Q: What does the starting design look like, and how does it sit on its target?

The target, a nitrogen fixation protein from Gammaproteobacteria: MKIAIASQNKKSITDHAGRCRKFWLFDIENKAIVGQQLLELSKEQAFHGFSHDSAHPLDQVDMLIAGGMGKGFVNKMAKRNIQAVATTLQDPEQAARAIAAGVLPIKDASENCGCDCGGHHK

The starting nanobody: QVKLQESGGGLVQPGGSLRLSCASSVPISSFYLMGWYRQAPGKQRELVAGINSEGDTIYADSVKGRFTISRDDAKNTVFLQMNSLTTEDTAVYYCNAQAFEGPQLQLYWGQGTQVTVSS

Backbone model:
Amino acid sequence: MKIAIASQNKKSITDHAGRCRKFWLFDIENKAIVGQQLLELSKEQAFHGFSHDSAHPLDQVDMLIAGGMGKGFVNKMAKRNIQAVATTLQDPEQAARAIAAGVLPIKDASENCGCDCGGHHK
Amino acid sequence: QVKLQESGGGLVQPGGSLRLSCASSVPISSFYLMGWYRQAPGKQRELVAGINSEGDTIYADSVKGRFTISRDDAKNTVFLQMNSLTTEDTAVYYCNAQAFEGPQLQLYWGQGTQVTVSS
């Protein structure tokens, strides 16, 4: 199983995957992490505004994890055969270990946070 | 229909202990993960602890060594033993269960139980 975790700053899990360009990729076998690499997307490859008809570098993963996402993003990923989930965990390696052990805590997808709502708060 | 019922919340002094229970209307062996979340006033809901059907656990860093999650499949119940409580542990505690129905993940929530740690 291969998973992607949105991590724009490479240290914590990003709250919104659509504009994220940096993802930790983890390979998981037999409840253990067996590989880790950083995938860096070009600006044009960020999922925000990306054509759903085009092949994407993240089409190789089975799951995509972020700190939050909307139902629209979940649906876009499902059409690519990617299970997109939001988690309360902040550390990418902790989240990958939790997935490997079958204990990842999952959040409901939210219509209120699937957009640029963070950009309007002062 | 899945129902989760929390119990064991209340008022306790700092340094005290509480034991939360979450009773399920269906066998808990059917869940991918059961656990506890908490929400303090003005804060987002956060993970406290989780346990899967094999007994593997996850804890928030803030509660490691003080809280213990456990399960009793015969009673369809998950427990949270909370020791060495501080005022920072004051929150509404919610039981959560997660299940796969085919490819779909389903989330179930209890109504919450108040835990207040105060002098």

A: Every structure and outcome here is a computed prediction, not a measurement. Numbering is sequential along each chain, with no antibody scheme.

The nanobody lies along a target loop. In CDR1, Y32 rests against target G102 and hydrogen bonds to the backbone of target L104. Binder L33, N52 and I58 gather around target V103, with N52 also bonding to the backbone of target A101. In CDR2, E54 and D56 form salt bridges with target K31. Framework L47 meets target P105, while CDR3 residues L105 and L107 cover target I106 through D108.

Q: Take binder substitutions Y32F, N52T and Y59I. Y32 and N52 bond to the target backbone, while Y59 has no steady contact. What happens?

A: The design ranks worse and has no reliable pose. Phenylalanine lacks tyrosine's hydroxyl and threonine is shorter than asparagine, so lost hydrogen bonds are a plausible cause.

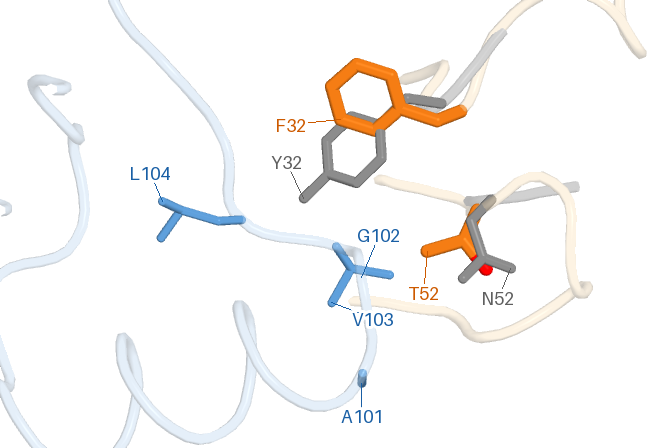
Y32F and N52T near target A101 to L104, overlaid on the earlier pose, with old side chains gray, new ones orange and target residues blue. Here and below, any dashes link polar atoms that lie close in one sampled model; the text counts only contacts that most of the models share.

Q: What about L33P, I58V and Y59R, given that L33 and I58 both lean on target V103?

A: The modelled interaction gets weaker, and its geometry is uncertain. Proline constrains the backbone and valine shortens the reach, so either might loosen the cover over target V103.

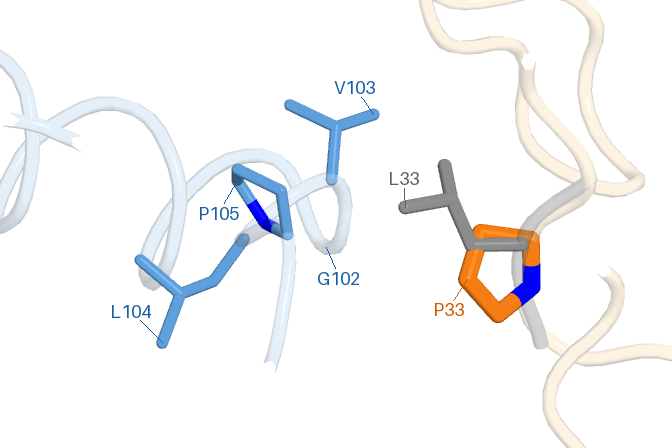
L33P beside target G102 to P105, overlaid on the earlier pose.

Q: Next are T57F, I58L and P103N. Binder I58 lies against target V103, T57 grazes it, and binder P103 brushes target Q83.

A: This is a poorer predicted binder, with no trustworthy placement. Leucine keeps isoleucine's size but changes its branching, which could matter, as could the added ring or a more flexible CDR3.

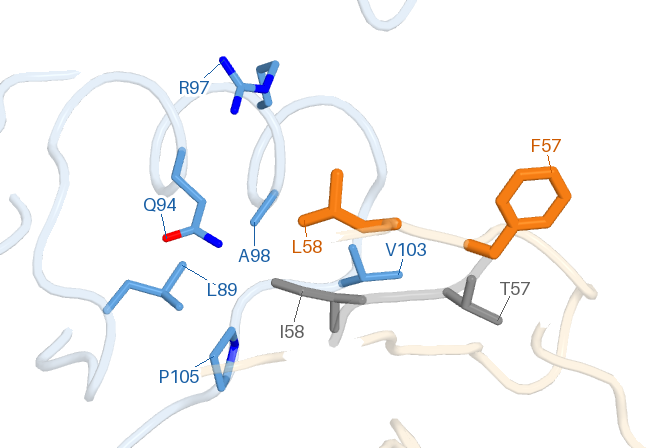
I58L and T57F with target L89, A98, V103 and neighbors.

Q: And I58V, Y59T and Q98Y? Besides the I58 contact with target V103, binder Q98 lightly touches target L104 through I106.

A: Together they are predicted to destabilize the complex. No dependable pose emerges, so a trimmed contact at binder 58 and crowding at binder 98 are only possibilities.

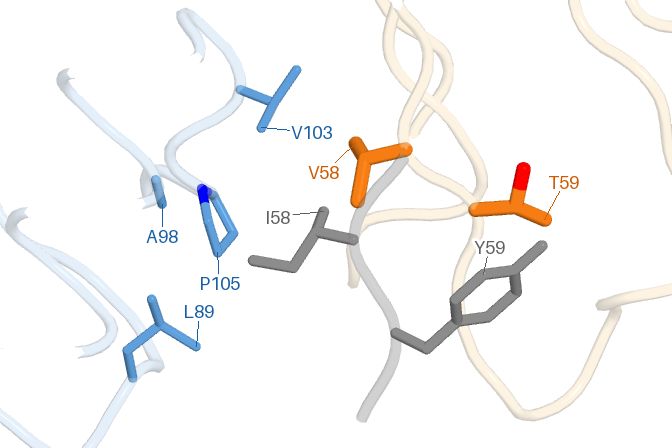
I58V and Y59T with target L89, A98, V103 and P105.

Q: How do L33Q, N52H and L105N fare? L33 and N52 flank target V103, and binder L105 rests on target I106.

A: The design ranks worse, and its placement is unresolved. Polar amides replace leucines that faced hydrophobic side chains, probably a poor trade, and histidine may not reproduce asparagine's hydrogen bond.

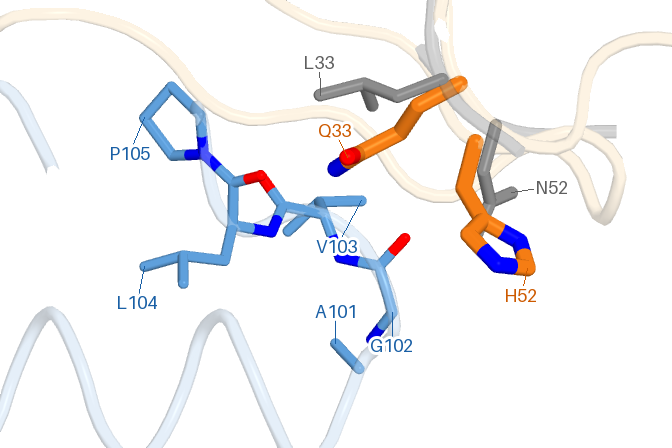
L33Q and N52H near target A101 to P105, overlaid on the earlier pose.

Q: Consider Y32E, N52Y and P103E. These replace the residues bonding to the backbone of target L104 and A101, and the proline near target Q83.

A: Predicted binding weakens, with no convincing pose. Glutamate cannot ordinarily donate a hydrogen bond, and tyrosine may be too large for binder position 52.

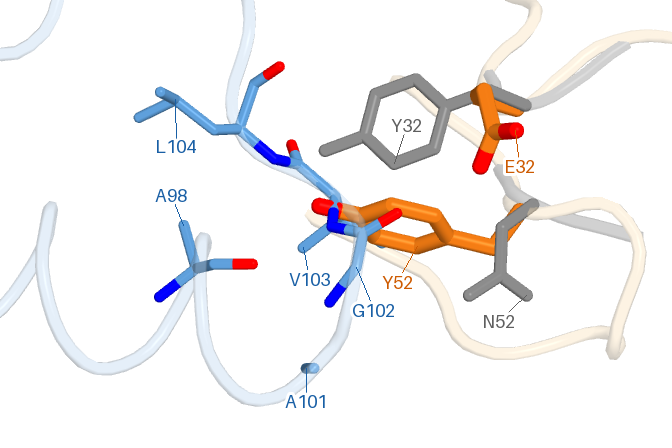
N52Y and Y32E with target A98 and A101 to L104, overlaid on the earlier pose.

Q: What of Y32R, S53R and I58L? Y32 sits by target G102 and L104, I58 by target V103, and S53 has no regular partner.

A: They make a poorer predicted binder whose position is uncertain. Losing the aromatic ring may hurt, and the added positive charge could sit badly near target K31.

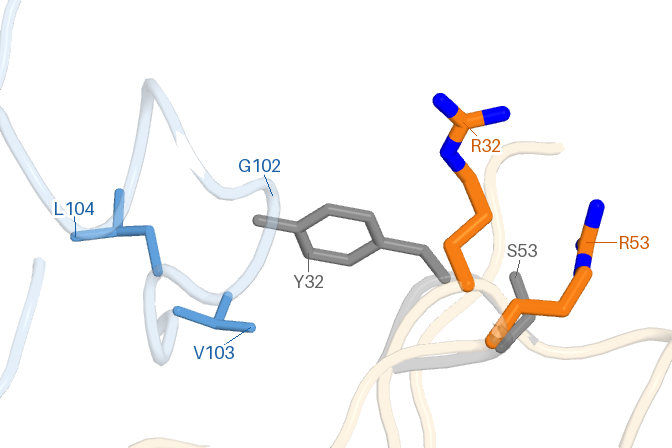
Y32R and S53R near target G102 to L104, overlaid on the earlier pose.

Q: Suppose L33M and I58A replace two of the side chains around target V103.

A: The modelled interaction gets weaker, and no pose can be trusted. Methionine stays hydrophobic but is more flexible, while alanine removes most of a side chain, so the fit around that valine probably suffers.

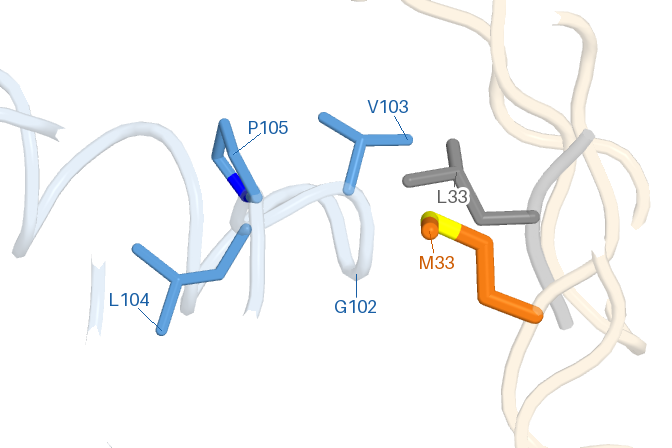
L33M beside target G102 to P105.

Q: And L33R with D56G, where L33 meets target V103 and D56 pairs with target K31?

A: The pair is predicted to destabilize the complex, leaving its arrangement unclear. Arginine brings charge to a hydrophobic contact and glycine cannot form a salt bridge, and either could contribute. The starting design remains the incumbent.

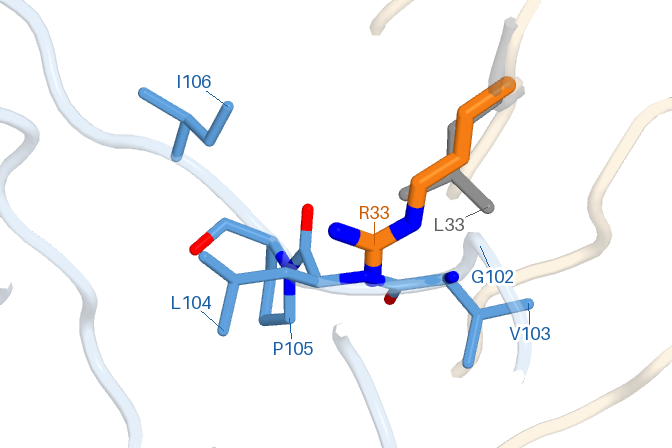
L33R beside target G102 to I106, overlaid on the earlier pose.

Q: Now D56E, Q106L and L107V. D56 pairs with target K31, binder Q106 has no steady contact, and binder L107 lies against target K107 and D108.

A: This design ranks better and becomes the incumbent, carrying all three forward. E56 gives up the salt bridge and only skims target K31, A101 and V103. Binder L106 still has no steady partner, V107 keeps contact with target D108, and binder F100 now meets target I106. CDR3 may settle more comfortably, but the contacts do not clearly explain the gain.

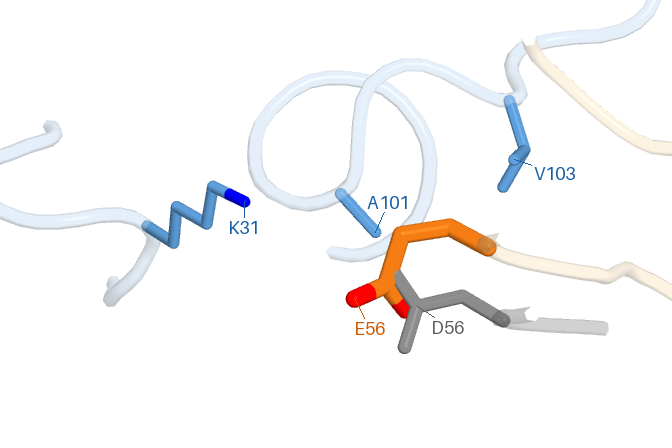
D56E with target K31, A101 and V103.

Q: From there, what do E56D, L105P and V107A do? E56 skims target K31, binder L105 rests on target I106, and V107 on target D108.

A: The modelled interaction gets much stronger, making this the incumbent. D56 regains the salt bridge, binder P105 lies against target K107 and D108, and A107 just brushes target D108 and E111. Binder Y32 adds contact with target L104, and binder Q104 meets target K71 and bonds to its backbone. Proline may hold CDR3 in a shape that reaches this helix, though this comparison alone cannot credit it.

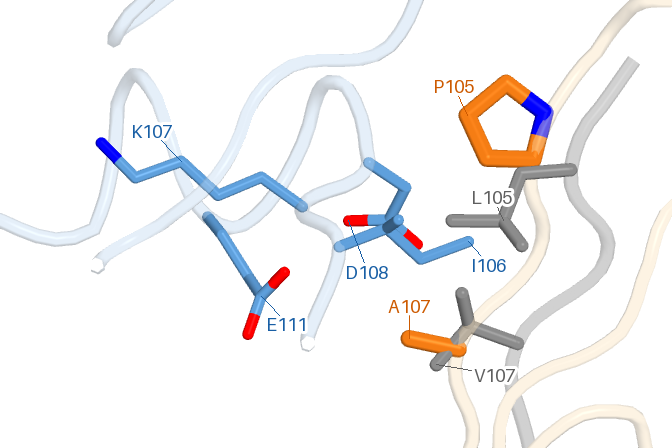
L105P and V107A with target I106, K107, D108 and E111.

Q: What about L33F and I58F, both at positions touching target V103?

A: The design ranks far worse than the incumbent and lacks a credible pose. Both stay hydrophobic, so the likely trouble is shape: the rings may crowd the space around the valine.

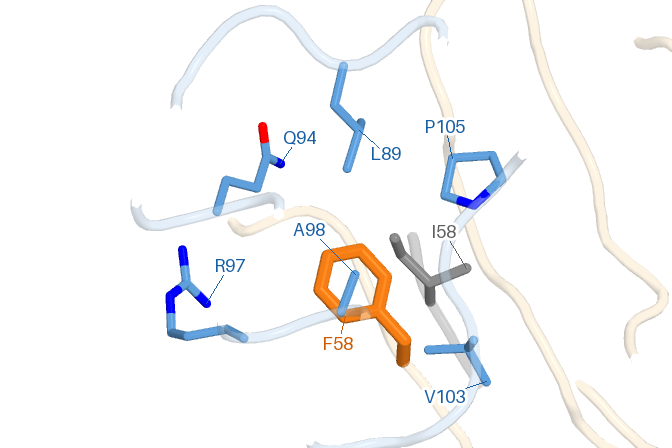
I58F with target L89, A98, V103 and neighbors.

Q: Take D56E and A107V. D56 has its salt bridge to target K31, and binder A107 brushes target D108 and E111.

A: The result is a better predicted binder and the new incumbent. E56 again makes only glancing contacts, but V107 lies against target K107 and D108, and its backbone hydrogen bonds to D108. That fuller fit may outweigh the lost salt bridge.

This design differs from the earlier D56E, Q106L, L107V design only by L105P, so the proline accounts for the large predicted gain between those two.

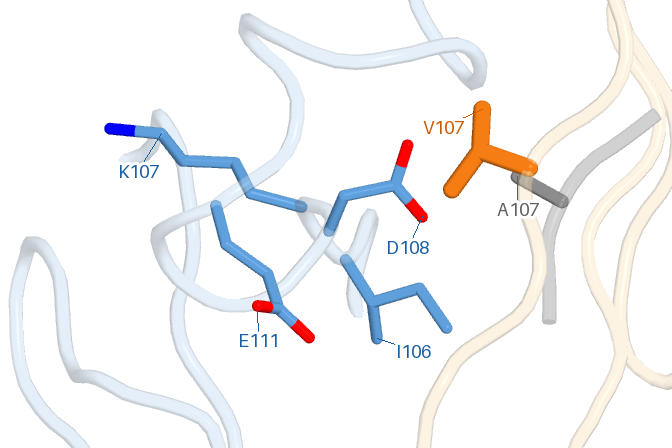
A107V with target I106, K107, D108 and E111.

Q: How about T57I, P105N and L106F? T57 grazes target V103, binder P105 rests on target K107 and D108, and binder L106 brushes D108.

A: Predicted binding gets weaker. I57 still only grazes, and F106 has no steady contact. N105 moves to target I106 and bonds to the backbone of target K107. Binder F100 gains target Q83 and V107 gains target I106, but Y32 loses I106 and Q104 loses its hold on target K71. CDR3 seems to rearrange without proline, although the other substitutions may contribute.

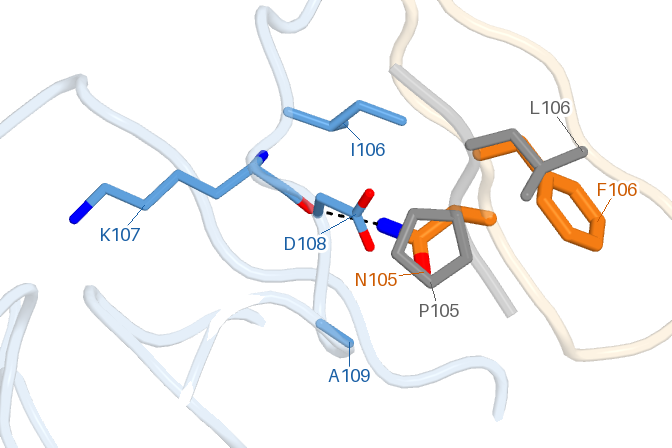
P105N and L106F with target I106 to A109.

Q: And Y32F, L33F and N52T? In the incumbent, Y32 touches target G102, L104 and I106, L33 covers target V103 and P105, and Y32 and N52 bond to the target backbone.

A: They are predicted to destabilize the complex greatly, and no reliable pose remains. Disrupted hydrogen bonds and crowding at binder 33 are both plausible, and the altered CDR3 does not compensate.

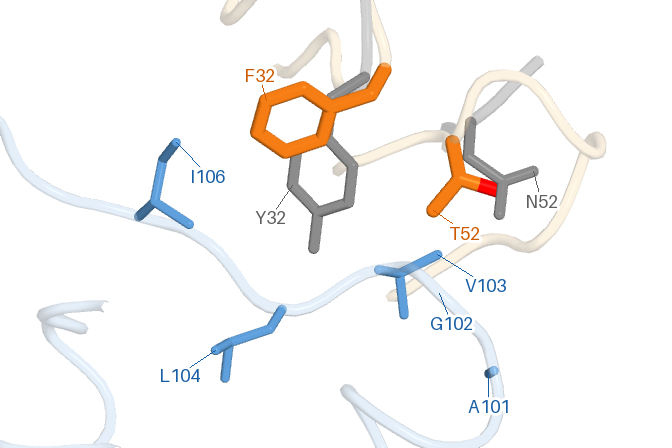
Y32F and N52T near target A101 to L104 and I106, overlaid on the earlier pose.

Q: What happens with Y32R, P105K and L106A? Y32 has those same contacts, binder P105 lies on target K107 and D108, and binder L106 brushes D108.

A: This ranks far worse. R32 keeps the bond to the backbone of target L104 but loses the ring's packing. K105 shifts to target I106, and A106 has no steady partner. Although binder I58 gains target L89, CDR3 loses the contacts of F100 with target V85 and P103 with target A78, along with the Q104 bond to target K71. Losing both the ring and the proline probably loosens the interface.

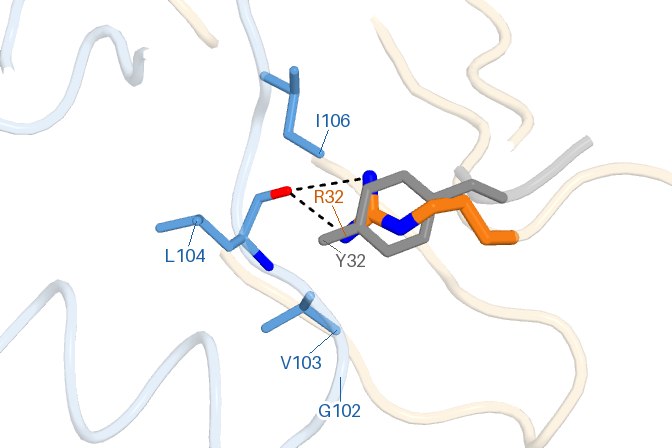
Y32R with target G102, V103, L104 and I106.

Q: Which design is best overall?

A: The incumbent, carrying D56E, L105P, Q106L and L107V, ranks far better than the start and has a confidently predicted interface.

Its sequence: QVKLQESGGGLVQPGGSLRLSCASSVPISSFYLMGWYRQAPGKQRELVAGINSEGETIYADSVKGRFTISRDDAKNTVFLQMNSLTTEDTAVYYCNAQAFEGPQPLVYWGQGTQVTVSS

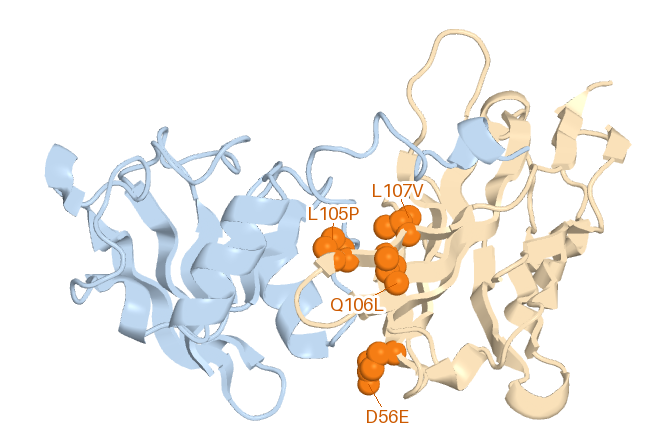
The whole final complex, with the target pale blue, the binder pale orange and side chains that differ from the start as orange spheres.

Q: What does this target want from a binder?

A: The predictions favor a close grip on the target loop from A101 to D108. That means tyrosine at binder 32 for packing and a backbone hydrogen bond, asparagine at 52 for bonds to target A101 and G102, and medium aliphatic side chains, L33 and I58, around target V103. Binder L47 and Q98 lie against target P105, with Q98 also bonding to the backbone of target I106. E54 pairs with target K31, while a salt bridge from binder 56 appears dispensable.

In CDR3, proline at 105 has the clearest support, accompanied by a compact valine at 107. In that arrangement, binder F100 covers target V85 and I106, binder P103 meets target A78, and binder Q104 hydrogen bonds to target K71 and N75.

The predictions argue against bulky, shortened or charged replacements around target V103, and against giving up binder Y32, N52 or P105. Those substitutions all came in combinations, often without a reliable pose, so their individual costs remain uncertain.